A tyrosine on one of the target's strands stands out at this site, because the starting minibinder reaches it from both a strand and a helix. The target is an AAA domain-containing protein from Bacilli, a putative AbiEii toxin of a type IV toxin-antitoxin system, possibly just one domain of it. All structures and binding effects here come from computation, not measurement.

Target: MIGLTERSKDRVETYSGGMKRRINIGVTLLHEPRVLIMDEPTVGIDPQSRNYILEMIRRLNREKDMTILYTSHYMEEVEKLCDRIYIMDHGEIIASGTNQELKNILANNETIRIEVETLYKDFADRLASHDVVQKVTQKGKGYKVIATKGDDLLGDVFELAKRSQTKIIGVAVQTPSLEDVFLHLTGRTLRD

Starting binder: MAAVFNFRLIPRGGIYPVIFSEDRRRELSPEEFDEALREIARRVLAHEGIDPDADQVVVSPRRR

Predicted structure:
Amino acid sequence: MIGLTERSKDRVETYSGGMKRRINIGVTLLHEPRVLIMDEPTVGIDPQSRNYILEMIRRLNREKDMTILYTSHYMEEVEKLCDRIYIMDHGEIIASGTNQELKNILANNETIRIEVETLYKDFADRLASHDVVQKVTQKGKGYKVIATKGDDLLGDVFELAKRSQTKIIGVAVQTPSLEDVFLHLTGRTLRD
Amino acid sequence: MAAVFNFRLIPRGGIYPVIFSEDRRRELSPEEFDEALREIARRVLAHEGIDPDADQVVVSPRRR
């Protein structure tokens, strides 16, 4: 006679953070709202669940005519999903517009990403003191530089590195991002 | 704290972000932050010309 007892699952691993987030949003939708407000709905979850939530937001807006307001500090997902963005500081709307309209605030600027072998304060100080440089931010083993567009800035960067005995191992010139716009308008970096 | 974004007001509605400073978020209790988020939403909706009935607006619960 076979007598097998299955083990209890009293301490079974719980759902992932992404699945819990999807369930919580699903419960909210049972209210059938016309306006849905979410606080950082994709923060701290796996990429697959993030993509699911973003697709759900698109679907609700498109198919149900739902108005959705949500907070995020992930500019890349905002750029892909949003047509109109609001920036508020101290309870006031300080800017609003499309992705392109907000980026046009820095239309006369460029972003230079510099990767270096060794971070020397002297190099960072020289970058920050340059006439056309508006902001220098350390990022990883390098710097992000926001500057007014100019003829010789890239050449000047290499010269300043040479003077500060800094070896540059990578340089990229880019148009300013929404993150750069946020920093310009508020004087603060986004979270992190 | 960074907070905020959205999304075109196409005839069927839109999606609207709001950005906070990190200092303000840390200053508020969860209840105070929820009220601040609702006030900000009201301001964004008013700016877009949207005036929903109170029972048509739902705030998704925050992770705890």

That tyrosine is target Y86. Each variant edits the binder and is compared with the baseline, the best design so far.

The first variant combines F7→L, in a loop with no steady target contact, and I15→S, on a strand resting against target I57, N61 and Y70. It ranks worse and has no reliable placement. Serine probably leaves that largely nonpolar pocket underfilled, though the edits aren't separated.

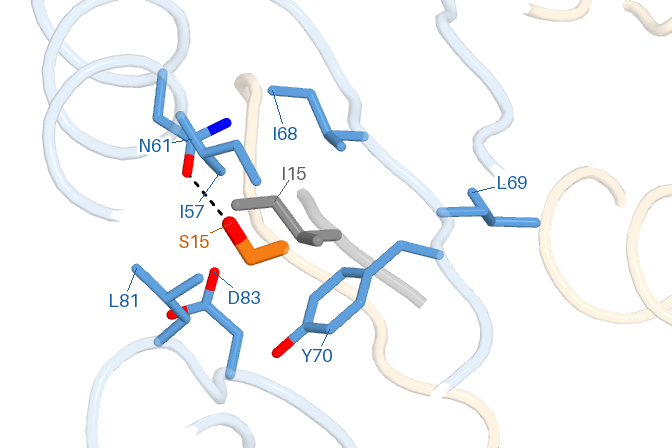
I15→S near target I57, N61 and Y70, with the old side chain gray, the new one orange and target residues blue. The close-ups each come from a single predicted structure, whose polar contacts are dashed; the discussion ignores those that don't recur across predictions.

Next come F5→W, at a strand position without steady contact, and R12→Y, replacing a loop arginine that touches target D65 and hydrogen-bonds to the backbone of target R62. Predicted affinity is lower, and the binding mode is uncertain. Losing a positive charge beside an aspartate may contribute.

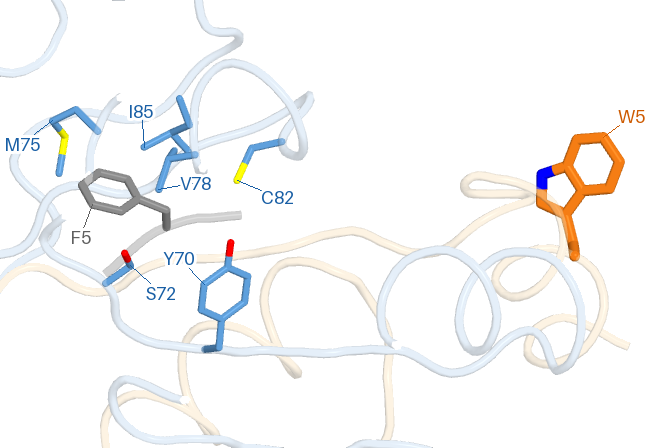
F5→W, overlaid on the earlier pose, with target Y70, M75 and V78.

F7→Y revisits the idle loop position, while V57→I enlarges a loop residue lying on target V35 and I37. The rank is about the same. Y7 stays unengaged and I57 keeps both partners, as suits a conservative swap. The baseline stands.

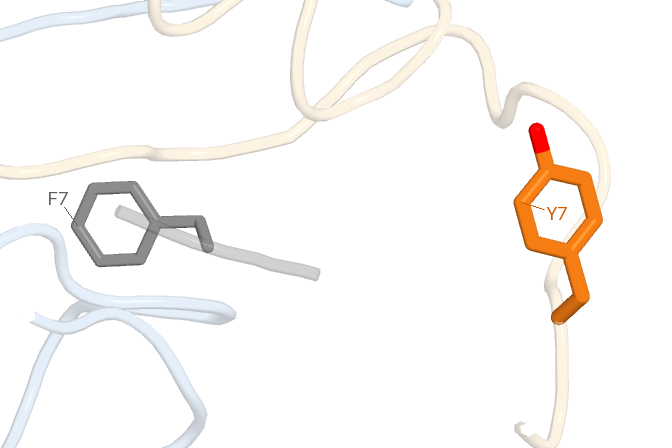
F7→Y, with the old binder overlaid on the new pose and no target residue near enough to draw.

N6→Q, Y16→D, F33→I and R43→Y arrive together. Binder N6 has no steady partner, Y16 lies on target T67, L69 and Y86, F33 touches target D39, and R43 hydrogen-bonds to the backbone of target G91. The set is expected to reduce affinity, and no convincing complex emerges. One suspect is D16, which puts a charge where a ring covered nonpolar surface.

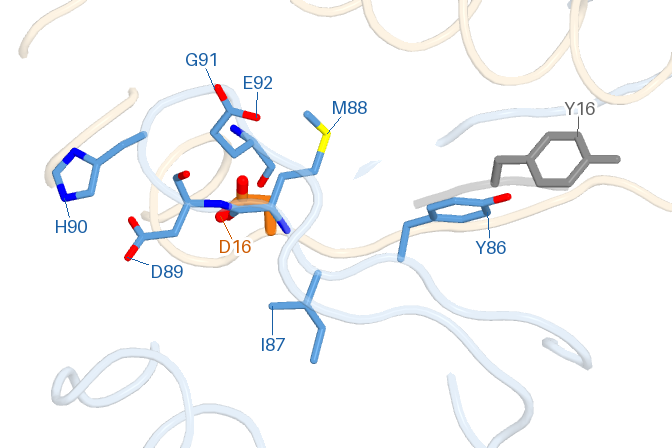
Y16→D, overlaid on the earlier pose, with target Y86, I87 and M88.

R43→Q changes that same helix arginine, and S60→L replaces a strand serine that touches target M38 and pairs with the backbone of target I37. Predicted affinity is higher, so both edits enter the baseline. Q43 only grazes target I93, but L60 packs against target R21, N24, I25 and M38 and extends the backbone pairing to D39. Leucine plausibly fills space that serine left empty, although its effect isn't isolated.

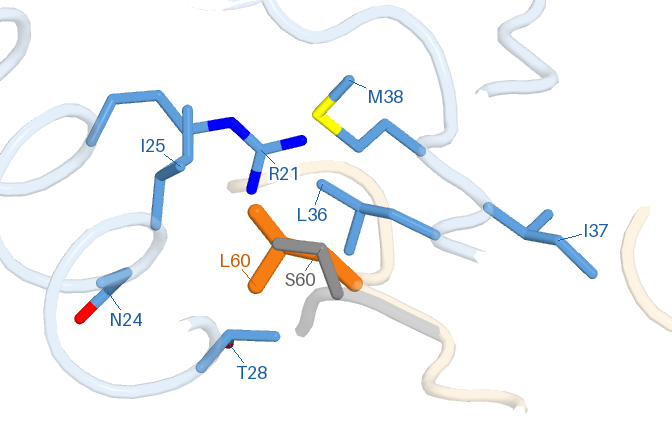
S60→L among target R21, N24, I25 and M38.

The following variant carries V18→T, F20→V, Q56→R and V57→E. Binder V18 contacts target L69, T71 and M88, and F20 spans target E40, T71, S72, H73 and M88. Binder Q56 lies on target P33 and R34, and V57 on target V35 and I37. It ranks far worse, with no dependable pose. Two valines turn polar, a ring disappears and an arginine lands beside another, so several causes are possible.

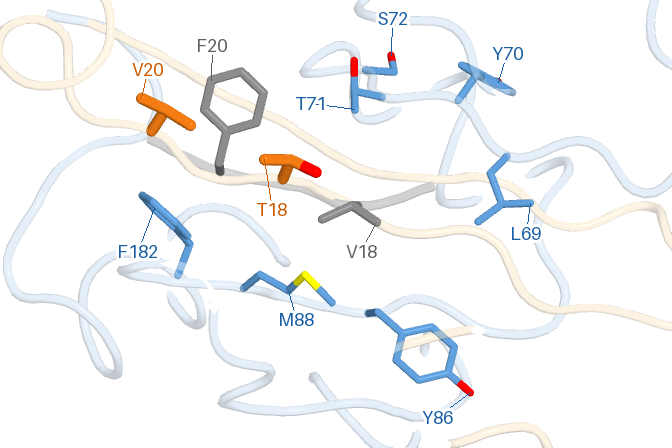
V18→T and F20→V with target L69, T71, S72 and M88.

I15→Q alters the residue seated against target I57, N61, Y70 and C82, and Q56→I the one beside target P33 and R34. Predicted affinity is much lower, and the model cannot place the binder with confidence. Both polar replacements of I15 accompany losses, suggesting a need for a hydrophobic side chain, but neither was tested alone.

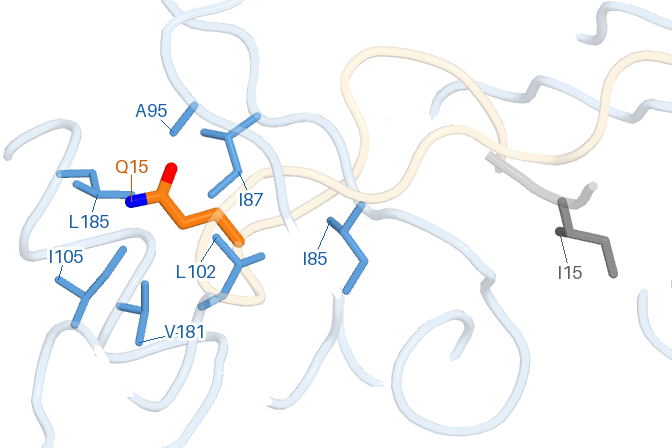
I15→Q, overlaid on the earlier pose, with target I85, I87 and L102.

With R12→K and P17→Q, the edits fall on an arginine now just brushing target N61 and D65 and a strand proline packed against target Y70, V78, C82 and I85. This is expected to reduce affinity sharply. K12 still skims D65, while Q17 keeps V78 and C82 but loses Y70 and I85. A polar amide likely fits this greasy pocket poorly.

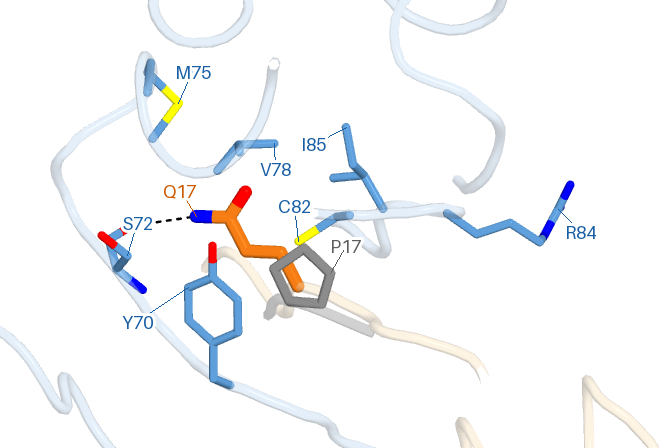
P17→Q with target Y70, V78, C82 and I85.

E48→L removes a helix glutamate hydrogen-bonded to target Y86, and R62→D reverses a loop charge that lies on target D39 and forms a salt bridge with target E40. The pair ranks worse. L48 merely brushes target T67, and D62 has no lasting contact. Leucine cannot supply the side-chain hydrogen bond, and the acidic patch presumably repels aspartate.

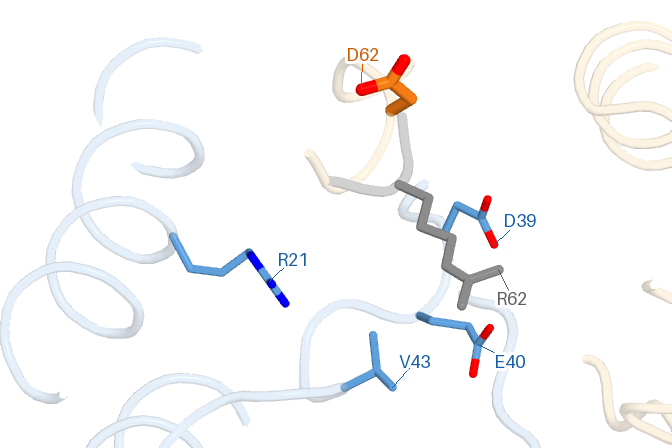
R62→D near target R21, D39, E40 and V43.

Then come P17→L, I19→M, V44→I and Q56→E. Binder P17 occupies the pocket around target Y70 and I85, and I19 contacts target S72, M75, V78, F182 and L190. Binder V44 rests on target L69 and Y86, and Q56 on target P33 and R34. Predicted affinity is higher, and all four are carried forward.

L17 adds target T71 and S72 and a backbone bond to R84; unlike proline, it has an amide hydrogen to offer for strand pairing. M19 trades target S72 and V78 for I85, I87 and L178, I44 adds target I93, and E56 keeps the same partners. Better filling by the strand is a reasonable explanation, but the credit belongs to the set.

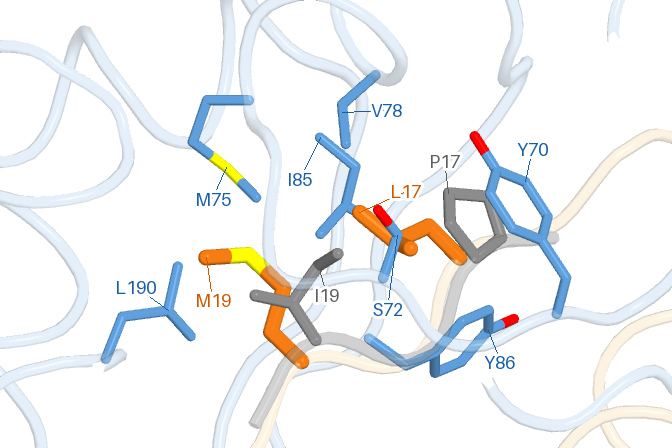
I19→M and P17→L with target Y70, M75, V78, I85 and L190.

Another variant joins E22→I, E48→Q, L60→T and R62→Q. Binder E22 touches target H73 near the like-charged E40, and E48 bonds to target R84 and Y86. Binder L60 sits among target R21, N24, I25 and M38, and R62 pairs with target E40. It ranks much worse and yields no trustworthy pose. Giving up salt bridges while shrinking the leucine probably costs too much.

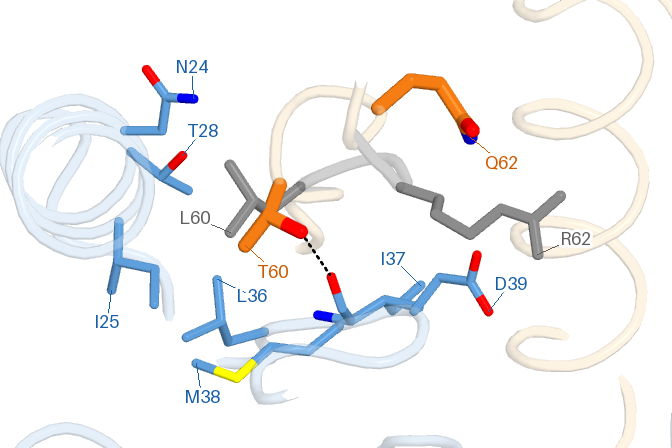
L60→T and R62→Q with target N24, I25, M38 and D39.

M19→Q changes the methionine among target I85, L178, F182 and their neighbors. Alongside it, D23→W removes a salt bridge to target R188, I50→L alters a contact with target T67, and R63→T replaces a residue touching target G44 and I45. Predicted affinity is lower. Q19 hydrogen-bonds to the backbone of target S72 but loses I85 and L178. W23 meets target H90, L50 hardly reaches T67, and T63 hydrogen-bonds to target R21. The new bonds apparently don't repay the lost packing and salt bridge.

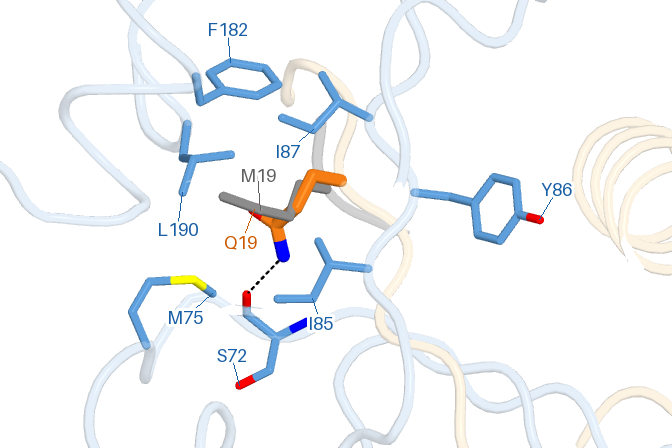
M19→Q with target S72, M75, I85 and F182.

S21→P replaces a loop serine that touches target F182 and R188 and hydrogen-bonds to the backbone of T189, while V57→I returns to the valine on target V35 and I37. The combination is expected to enhance affinity and becomes the baseline. P21 gives up the hydrogen bond and adds target D89, and I57 retains only V35. Since V57→I appeared earlier in a neutral variant, proline is the likelier contributor, perhaps by stiffening the loop.

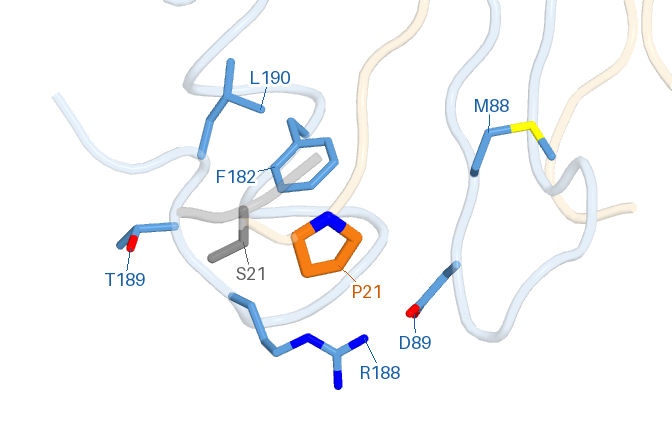
S21→P with target D89, F182, R188 and T189.

F33→I, I57→K, L60→F and R63→K are tried together. Binder F33 grazes target D39, I57 rests on target V35, L60 on target R21, I25 and M38, and R63 on target R21. Predicted affinity is far lower, and the binder shifts. I33 still grazes D39, K57 only skims target H31 through V35, and K63 loses contact. F60 touches just target I37, without the backbone pairing. An oversized ring or a charge on the nonpolar patch could be dislodging this strand.

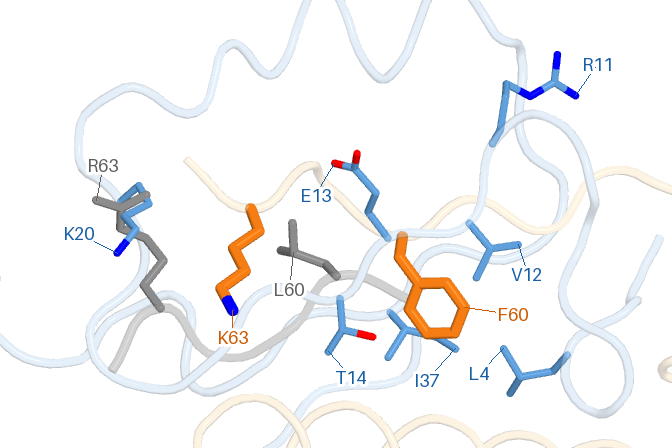
L60→F and R63→K with target R11, K20 and I37.

E22→D shortens the acid near target E40 and H73, and R63→E reverses the charge against target R21. Predicted affinity is essentially unchanged, and neither edit is kept. D22 now neighbors another acid, target D192, while E63 touches R21 without a salt bridge, so there may be little net electrostatic gain.

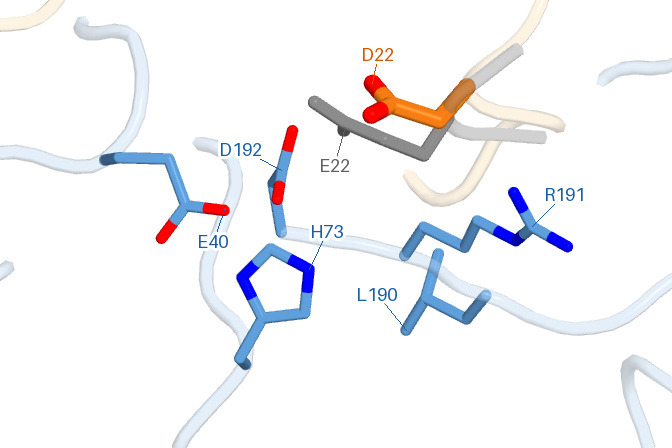
E22→D with target E40, H73 and D192.

I44→V restores the original residue against target L69 and Y86, and V58→I enlarges a strand residue on target P33 and L36. The variant ranks level with the baseline, which stays. Both keep their partners, suggesting that either branched side chain serves at these positions.

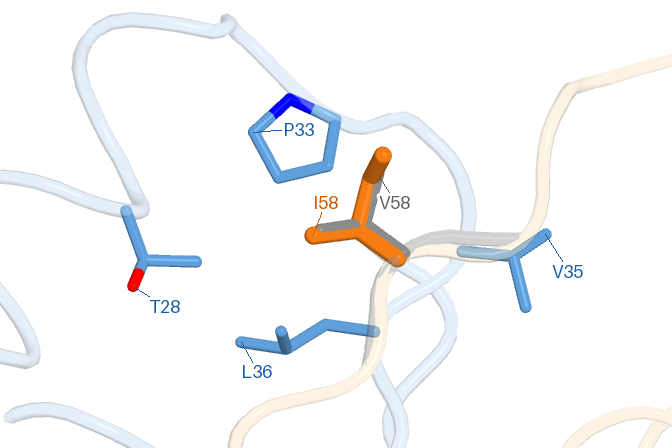
V58→I with target T28, P33, V35 and L36.

R12→E acts on the arginine beside target D65, and L60→E on the leucine against target R21, I25 and M38. A large reduction in affinity is expected. E12 puts like charges together. E60 gains a salt bridge to target R21 and a hydrogen bond to T28, but burying a carboxylate against I25 and M38 may cost more than those return.

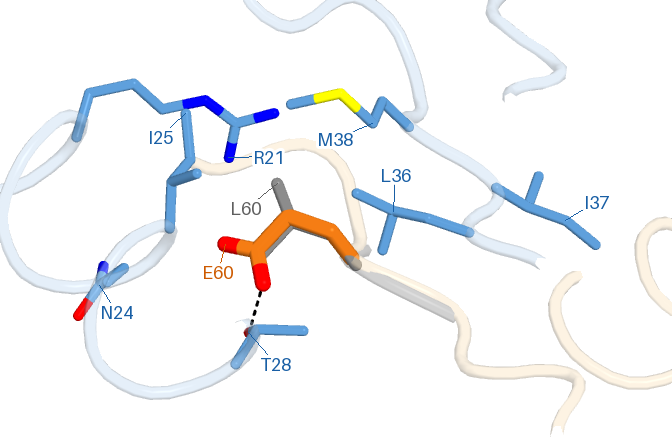
L60→E with target R21, I25, T28 and M38.

F20→W and P21→Y enlarge adjacent loop residues, the first touching target T71 and the second target D89, F182 and R188. The result ranks far worse. W20 moves to target M88 and R191, Y21 keeps only R188, and binder R25 and R62 lose their salt bridges to target E40. The loop probably cannot take this much bulk without disturbing its surroundings.

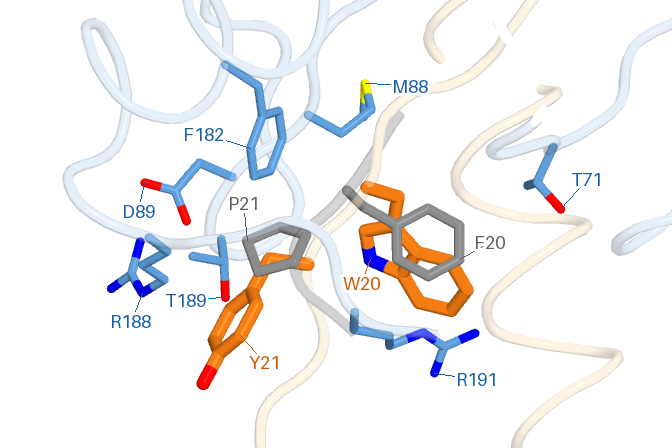
P21→Y and F20→W with target T71, M88, F182 and R188.

The best design overall carries P17→L, I19→M, S21→P, R43→Q, V44→I, Q56→E, V57→I and S60→L. It ranks far better than the start, with a confidently predicted interface.

Final binder: MAAVFNFRLIPRGGIYLVMFPEDRRRELSPEEFDEALREIARQILAHEGIDPDADEIVVLPRRR

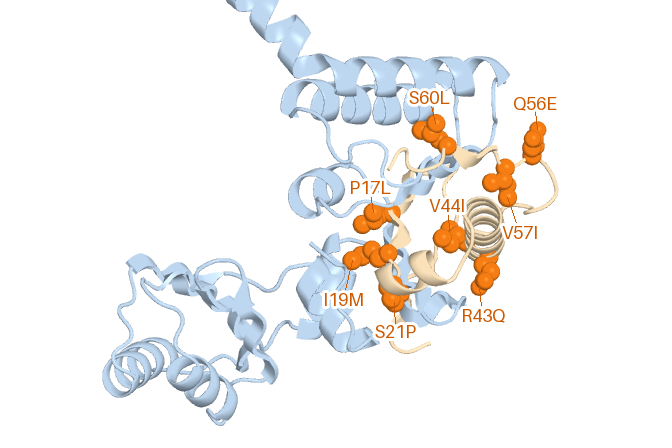
The whole final complex, with the target pale blue, the binder pale orange and side chains that differ from the start as orange spheres.

The predictions favor a binder that pairs its strands with the target's backbone, along I68 to Y70, D83 to M88 and V35 to D39, and supplies well-sized hydrophobic side chains. On the binder, that means I15 against target I57 and Y70, Y16 over target L69 and Y86, L17 by target V78 and I85, M19 toward target L178 and F182, and L60 against target I25 and M38. Proline suits binder position 21, and valine or isoleucine serves at 44, 57 and 58.

Around that core, the models favor binder E48 bonding to target R84 and Y86, and binder R25 and R62 facing the acidic target D39 and E40. They disfavor polar or charged residues in the hydrophobic pockets, acids facing target D65 or E40 from binder positions 12 and 62, and larger rings at binder positions 20, 21 and 60. Because every variant combines edits, each single-position preference remains an inference.